# Residue replacements in a minibinder against an HxlR family regulator

The target is a DNA-binding HxlR family transcriptional regulator from Methanococcus maripaludis.

Target sequence: MSILKLLSKAYATDVLNLLNERGEMYFGEILNELDIHKSNLSKLLAEIEENGLVSLKEVSENKRMPKKYYKLTKKGLEILNKCNEIEKIQSENE

Starting binder sequence: SNDEFGDLPFDFEAFVKKVIAIAKAGKPLPDKIEDKIAKLPPNAKKLARQAYKYPDKMAELIN

Predicted starting complex, target first:
Amino acid sequence: MSILKLLSKAYATDVLNLLNERGEMYFGEILNELDIHKSNLSKLLAEIEENGLVSLKEVSENKRMPKKYYKLTKKGLEILNKCNEIEKIQSENE
Amino acid sequence: SNDEFGDLPFDFEAFVKKVIAIAKAGKPLPDKIEDKIAKLPPNAKKLARQAYKYPDKMAELIN
């Protein structure tokens, strides 16, 4: 999947911005912060991770339910900064 | 069928690259391309509009 196709999806940049602001977050924390259905967030995070914009860490805090933690990668931060630069230029010229 | 969470029914990156090329040539968007942009979901529409207005910056985003 291309980066541009990913960025066209709802919540894509919202997830990246949230991780930039908060640092590493587990799936449930991200879900609680966004008004998005659980299955849509799961698919979106998988696509973001597949494109290298976040890293996934699985931690077994108890033996039944491993938690998935997400962190913005260097590539993810670079893409987000370019998005934010375009938004800044647009707001200054309107 | 323009699902905010699903895939677009066409190659969006190729479409945006076409918009960038038109903008760099200093040409107006053809009516068919403008009509297609107007029908896009909000985030895709924003990216296509930004590609026409800021083609160099959008090119940096997508390589």
């Amino acid at each position: 999947m291309s980066i541009l196709k990913l960025l066209s999806k709802a919540y894509a940049t919202d997830v990246l911005n949230l991780l930039n602001e908060r640092g590493e977050m587990y799936f449930g924390e991200i879900l609680n912060e966004l008004d998005i259905h659980k299955s849509n967030l799961s698919k979106l995070l998988a696509e973001i991770e597949e494109n290298g914009l976040v890293s996934l860490k699985e931690v077994s805090e108890n033996k039944r339910m491993p938690k998935k933690y997400y962190k913005l990668t260097k590539k993810g931060l670079e893409i987000l900064n370019k998005c934010n630069e375009i938004e800044k230029i647009q707001s200054e010229n309107e | 069928s323009n699902d905010e969470f699903g895939d677009l029914p066409f190659d969006f990156e190729a479409f945006v690259k076409k918009v960038i090329a038109i903008a760099k040539a200093g040409k107006p968007l053809p009516d068919k391309i403008e009509d297609k942009i107007a029908k896009l979901p909000p985030n895709a529409k924003k990216l296509a509009r930004q590609a026409y207005k800021y083609p160099d910056k959008m090119a940096e985003l997508i390589n």

Every structure and binding effect described here is computed, not measured.

1. The first candidate is F5L/K53S. The binder's loop residue F5 lies against target A10, Y11, I36 and N40, while its K53 only grazes target E94. The pair ranks better and becomes the parent. L5 meets target N40 and L44 and forms a backbone hydrogen bond with A10; S53 makes no lasting contact. Binder E4 takes over target Y11 and I36, so removing the ring may make room for it, though neither replacement is tested alone.

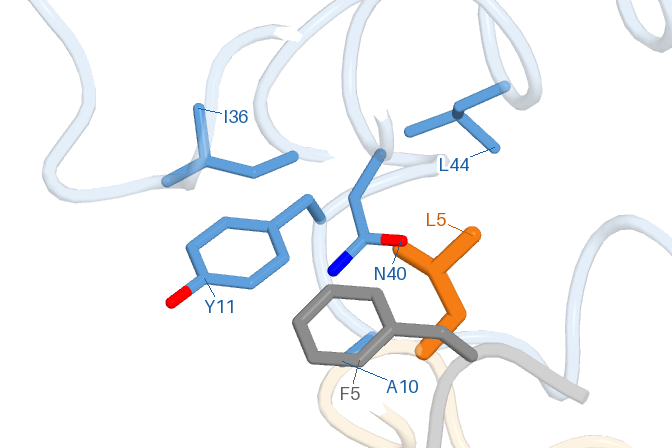
F5L, with the old side chain gray, the new one orange, and target A10, Y11, I36, N40 and L44 blue. Each close-up shows one of several predicted models, with close polar atoms joined by dashes; the text counts only contacts that most of the models share.

2. In E4D/K57R, the outgoing E4 touches target Y11 and I36 and hydrogen-bonds to H37 and N40, while binder K57 forms a salt bridge with target E85. The change is predicted to be neutral, and the parent stays. The shorter D4 loses its contacts, R57 keeps the bridge, and binder L5 gains target Y11. Either the glutamate's contacts are dispensable or the other changes compensate.

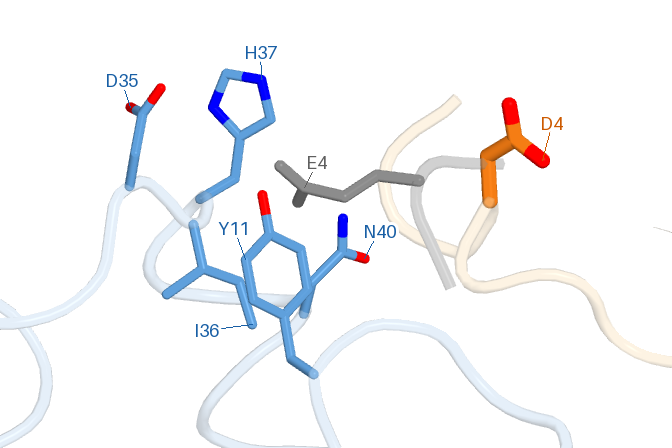
E4D beside target Y11, I36, H37 and N40.

3. L8S/Q50L alters a loop leucine whose backbone bonds to target K5, and a helix 3 glutamine that hydrogen-bonds to target E87 and Q90. It ranks far worse. S8 preserves the backbone bond, but L50 offers only nonpolar contact with target I86 and Q90. Losing the amide's hydrogen bonds is a likely cost, and binder E4 also loses contacts.

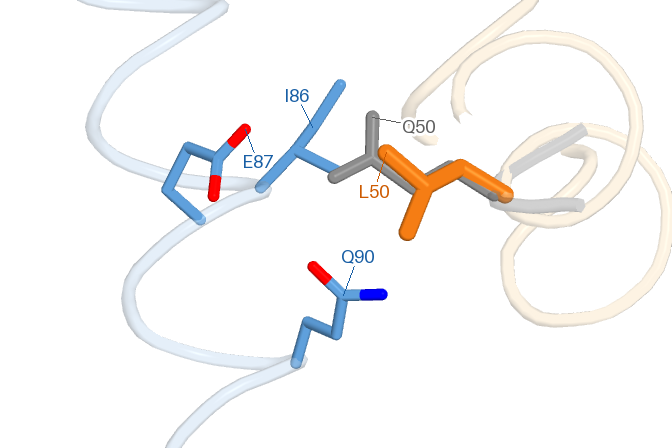
Q50L with target I86, E87 and Q90.

4. Next comes L5A/F12H. Binder L5 touches target N40 and L44, and F12, in helix 1, rests against target L4 and S8. A much weaker binder is expected. A5 holds no stable contact, and H12 touches target K5 instead. Both replacements reduce hydrophobic surface, which probably accounts for the decline.

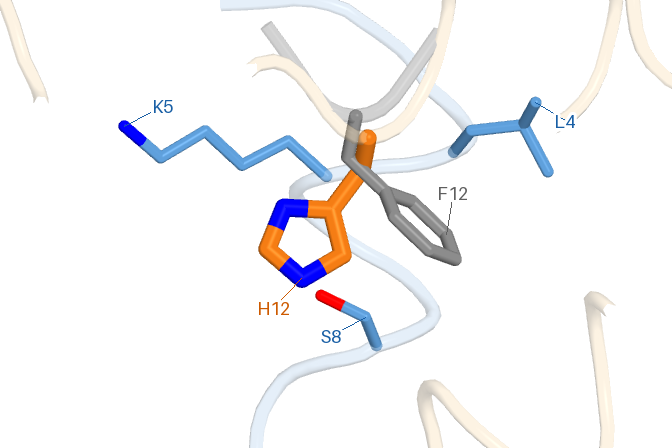
F12H near target L4, K5 and S8.

5. L5F/L61V changes the same loop leucine along with L61, which sits in helix 4 against target L7, I79, K82 and C83. This is predicted to be deleterious. F5 reclaims target Y11 and I36 at the expense of binder E4, and V61 reaches only target K82. The ring may crowd its neighbor, and valine may be too short.

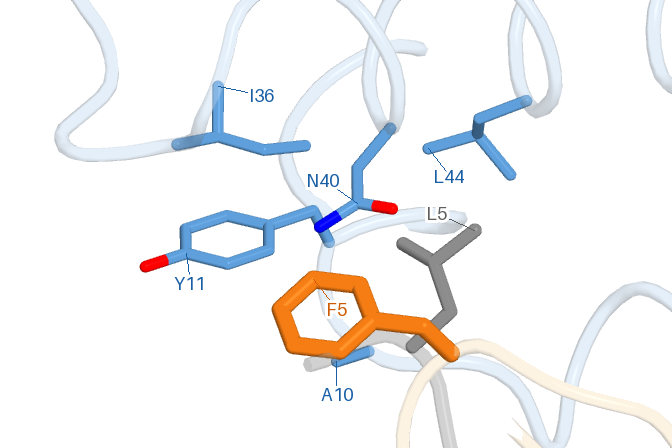
L5F among target A10, Y11, I36, N40 and L44.

6. E4M/F10D replaces the glutamate bonded to target H37 and N40, and a loop phenylalanine that just brushes target K5. The candidate ranks worse. M4 settles against target A10, I36, N40 and L44, binder L5 loses its contacts there, and D10 has no steady partner. Methionine appears to compete with the leucine for one patch.

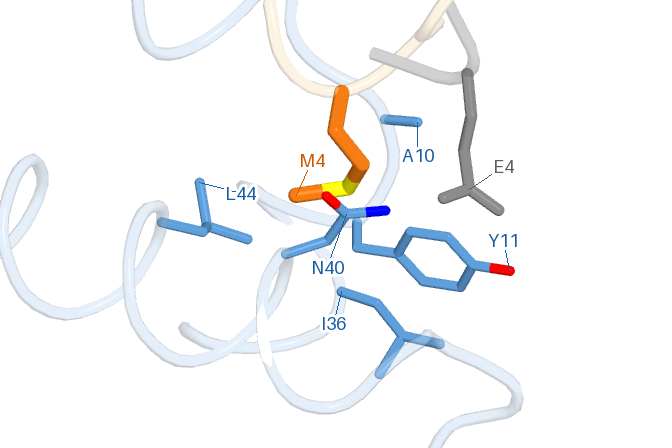
E4M with target A10, Y11, I36, N40 and L44, the old binder overlaid on the new pose.

7. E4K/Y54H reverses the charge of that glutamate beside target H37 and exchanges a loop tyrosine lying on target I89 and Q90. It is expected to hurt considerably. H54 retains both neighbors, whereas K4 disengages. Since D4 also disengages without a net penalty, the positive charge or the smaller ring at position 54 may be responsible.

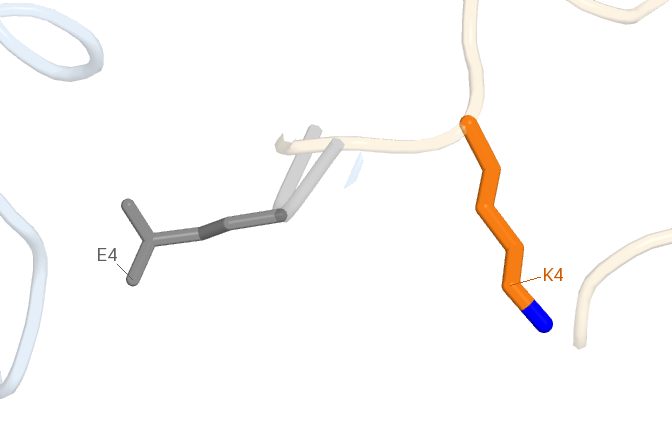
E4K, with the old binder overlaid on the new pose and no target residue near enough to draw.

8. In N43Q/L61I, the helix 3 asparagine touches target S8 and bonds to the backbone of K9; the leucine contacts target L7, I79, K82 and C83. Predicted to be beneficial, both replacements pass into the parent. Q43 bonds to the backbone of target L7 and lies along S8 and K9, while I61 keeps only target K82 and C83. The longer amide may fit better, but its share cannot be separated.

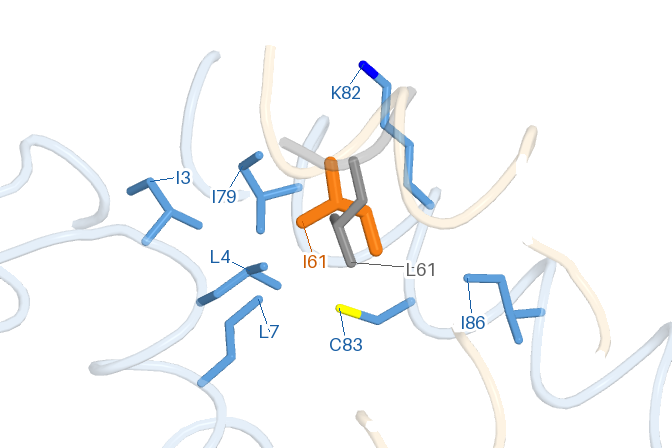
L61I amid target residues including L7, I79, K82 and C83.

9. F10M/L47I involves the phenylalanine skimming target K5 and a helix 3 leucine against target L7 and S8. It ranks far below the new parent. I47 keeps those partners, M10 has none, and binder E4 lets go of target H37. The local contacts explain little; a beta-branched residue might strain the helix, or F10 might support the binder's fold.

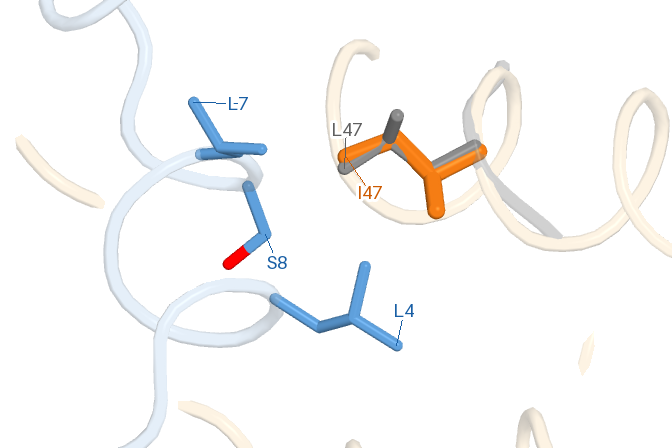
L47I facing target L4, L7 and S8.

10. E4R/F10Y revisits the glutamate at target Y11, I36 and H37 and the ring near target K5. The prediction is strongly deleterious. Y10 remains peripheral, R4 finds no stable partner, and binder L5 loses target A10, N40 and L44. As with lysine, positive charge may suit this loop poorly, given the nearby target K9 and K43.

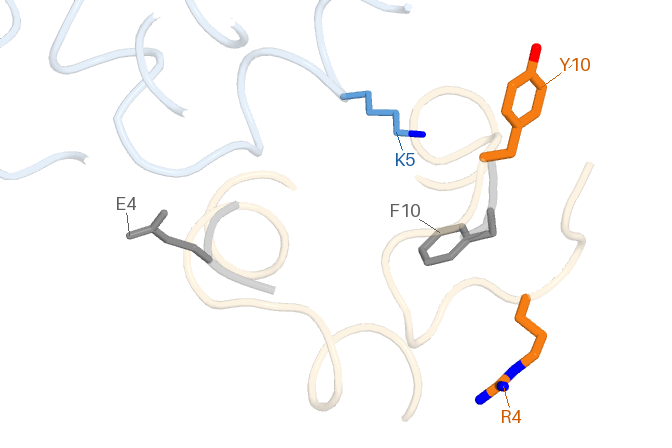
E4R/F10Y with target K5, the old binder overlaid on the new pose.

11. L8F/E60S changes two residues that bond through their backbones: L8 to target K5, and E60 to target K82, close to the like-charged target E85. The candidate is expected to be a weaker binder. S60 keeps its bond and removes the charge, but F8 trades its bond for packing, and binder E4 loses contacts. Disturbing the loop may outweigh any electrostatic relief.

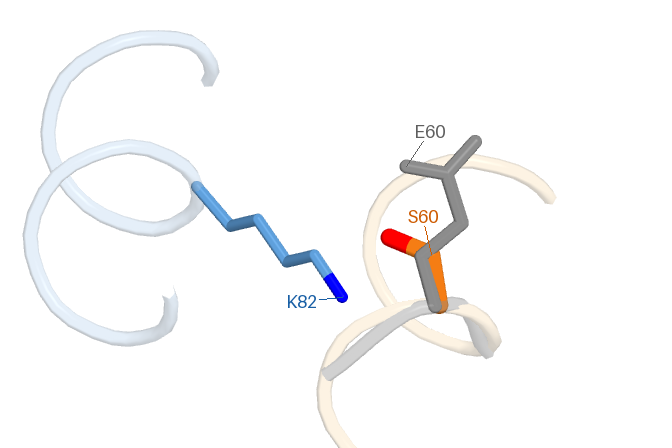
E60S next to target K82.

12. Q43N/Q50L replaces the glutamines that bond to the backbone of target L7 and to target E87 and Q90, respectively. It ranks much worse. N43 returns to the backbone of target K9, and L50 merely touches target Q90. This second setback involving Q50L suggests that the site prefers a polar partner.

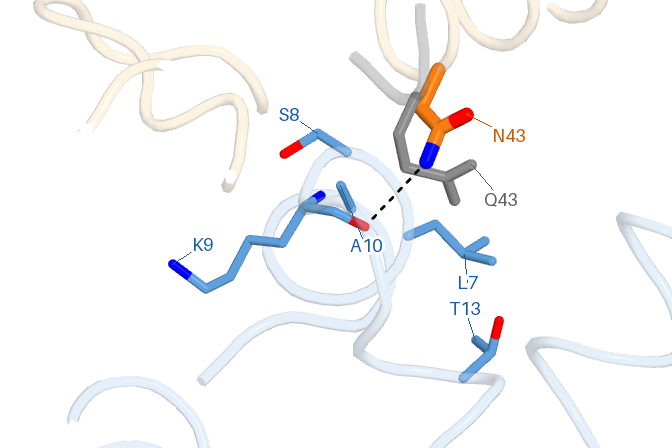
Q43N alongside target L7, S8, K9, A10 and T13.

13. F10M/A44Y alters two residues at the margin, in faint contact with target K5 and S8, respectively. It is expected to hurt greatly. The binder cannot be placed reliably, so contacts offer no explanation. Tyrosine could simply be too bulky for the alanine's place in helix 3.

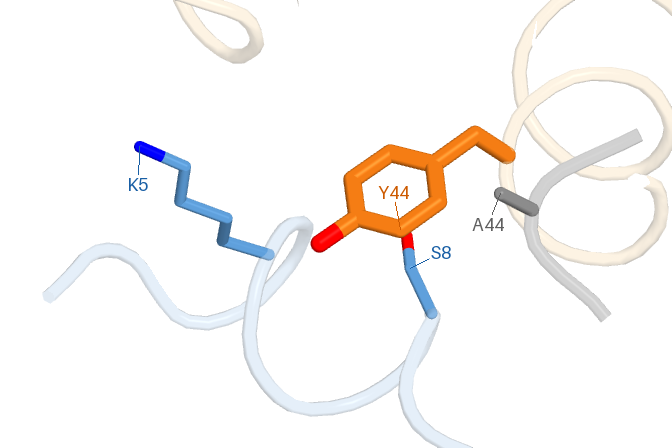
A44Y near target K5 and S8.

14. In S1N/L5F, the terminal serine's backbone bonds to target N40, and the leucine touches target N40 and L44. The pair ranks far worse. N1 detaches, and F5 again occupies target Y11 and I36 in place of binder E4. The recurring shift supports the idea that leucine suits this loop better.

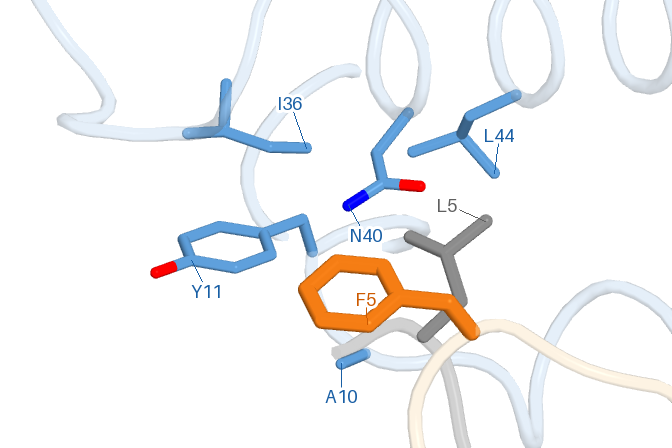
L5F against target A10, Y11, I36, N40 and L44.

15. E13K/E60Y removes two acidic residues, one in helix 1 touching target S2 and one in helix 4 touching target K82. Much weaker binding is predicted, and no dependable arrangement of the complex emerges. Making the binder more positive near target K5 and K82 could be unfavorable, but that is conjecture.

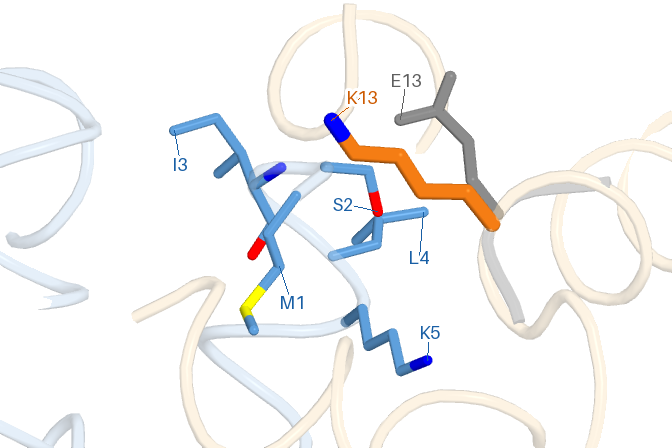
E13K with target M1 through K5, the variant overlaid on the parent's pose.

16. Q50D/I61V shortens the glutamine bonded to target E87 and Q90 and the isoleucine against target K82 and C83. This is predicted to be highly deleterious. D50 still bonds to target Q90 but brings negative charge close to E87, and V61 loses target C83. Repulsion and thinner packing plausibly both contribute.

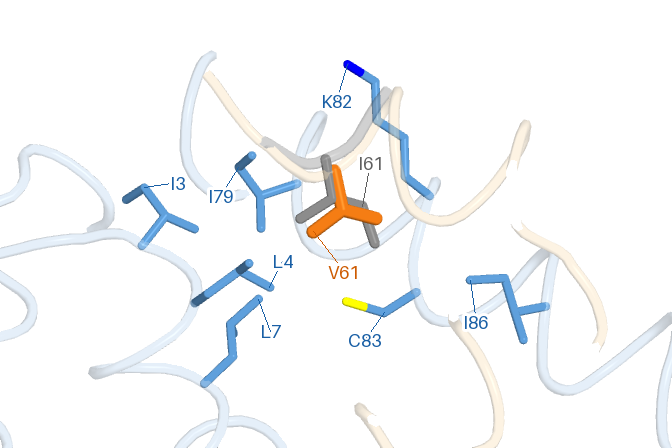
I61V amid target residues including L7, I79, K82 and C83.

17. E4H/E13K exchanges the glutamates that contact target H37 and S2, respectively. The candidate ranks far worse, with a placement too uncertain for contacts to be read. Both candidates containing E13K behave this way, which casts suspicion on the lysine without isolating it.

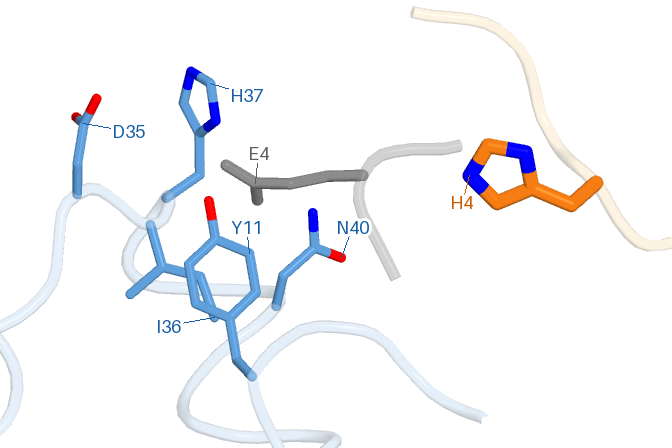
E4H with target Y11, I36, H37 and N40, the variant overlaid on the parent's pose.

The best design overall is candidate 8, which carries F5L/N43Q/K53S/L61I and ranks far better than the start, with a confidently predicted interface.

Final sequence: SNDELGDLPFDFEAFVKKVIAIAKAGKPLPDKIEDKIAKLPPQAKKLARQAYSYPDKMAEIIN

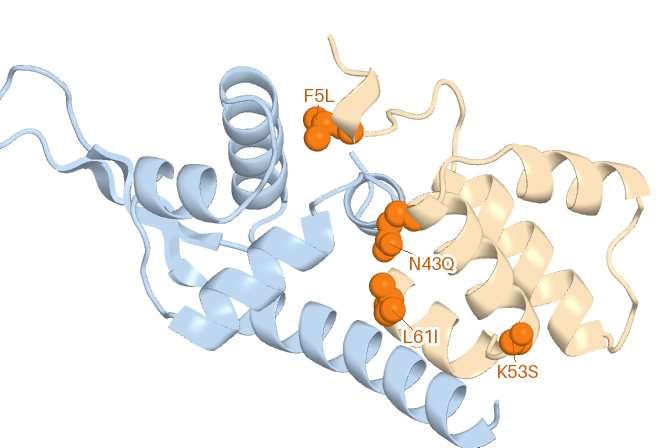
The final complex, with the target pale blue, the binder pale orange, and side chains that differ from the start as orange spheres.

The predictions favor an acidic residue at binder position 4 and leucine at 5, with glutamate reaching target Y11, I36 and H37 while leucine covers N40 and L44. Around target L4, L7 and S8, they favor hydrophobic side chains, supplied by binder F12, V16, L47 and I62, beside an amide at 43 that bonds to the target backbone. Along the target helix from K82 to Q90, the preferred binder has glutamine at 50, tyrosine at 54, leucine or isoleucine at 61, and positive charges at 46 and 57 to pair with target E87 and E85.

The predictions disfavor positive charge at binder positions 4 and 13, alanine or phenylalanine at 5, leucine or aspartate at 50, valine at 61 and a bulky ring at 44. Every candidate that replaces F10 also ranks worse, despite its slight contact with the target. Because the replacements all come in pairs, each single-position preference remains an inference.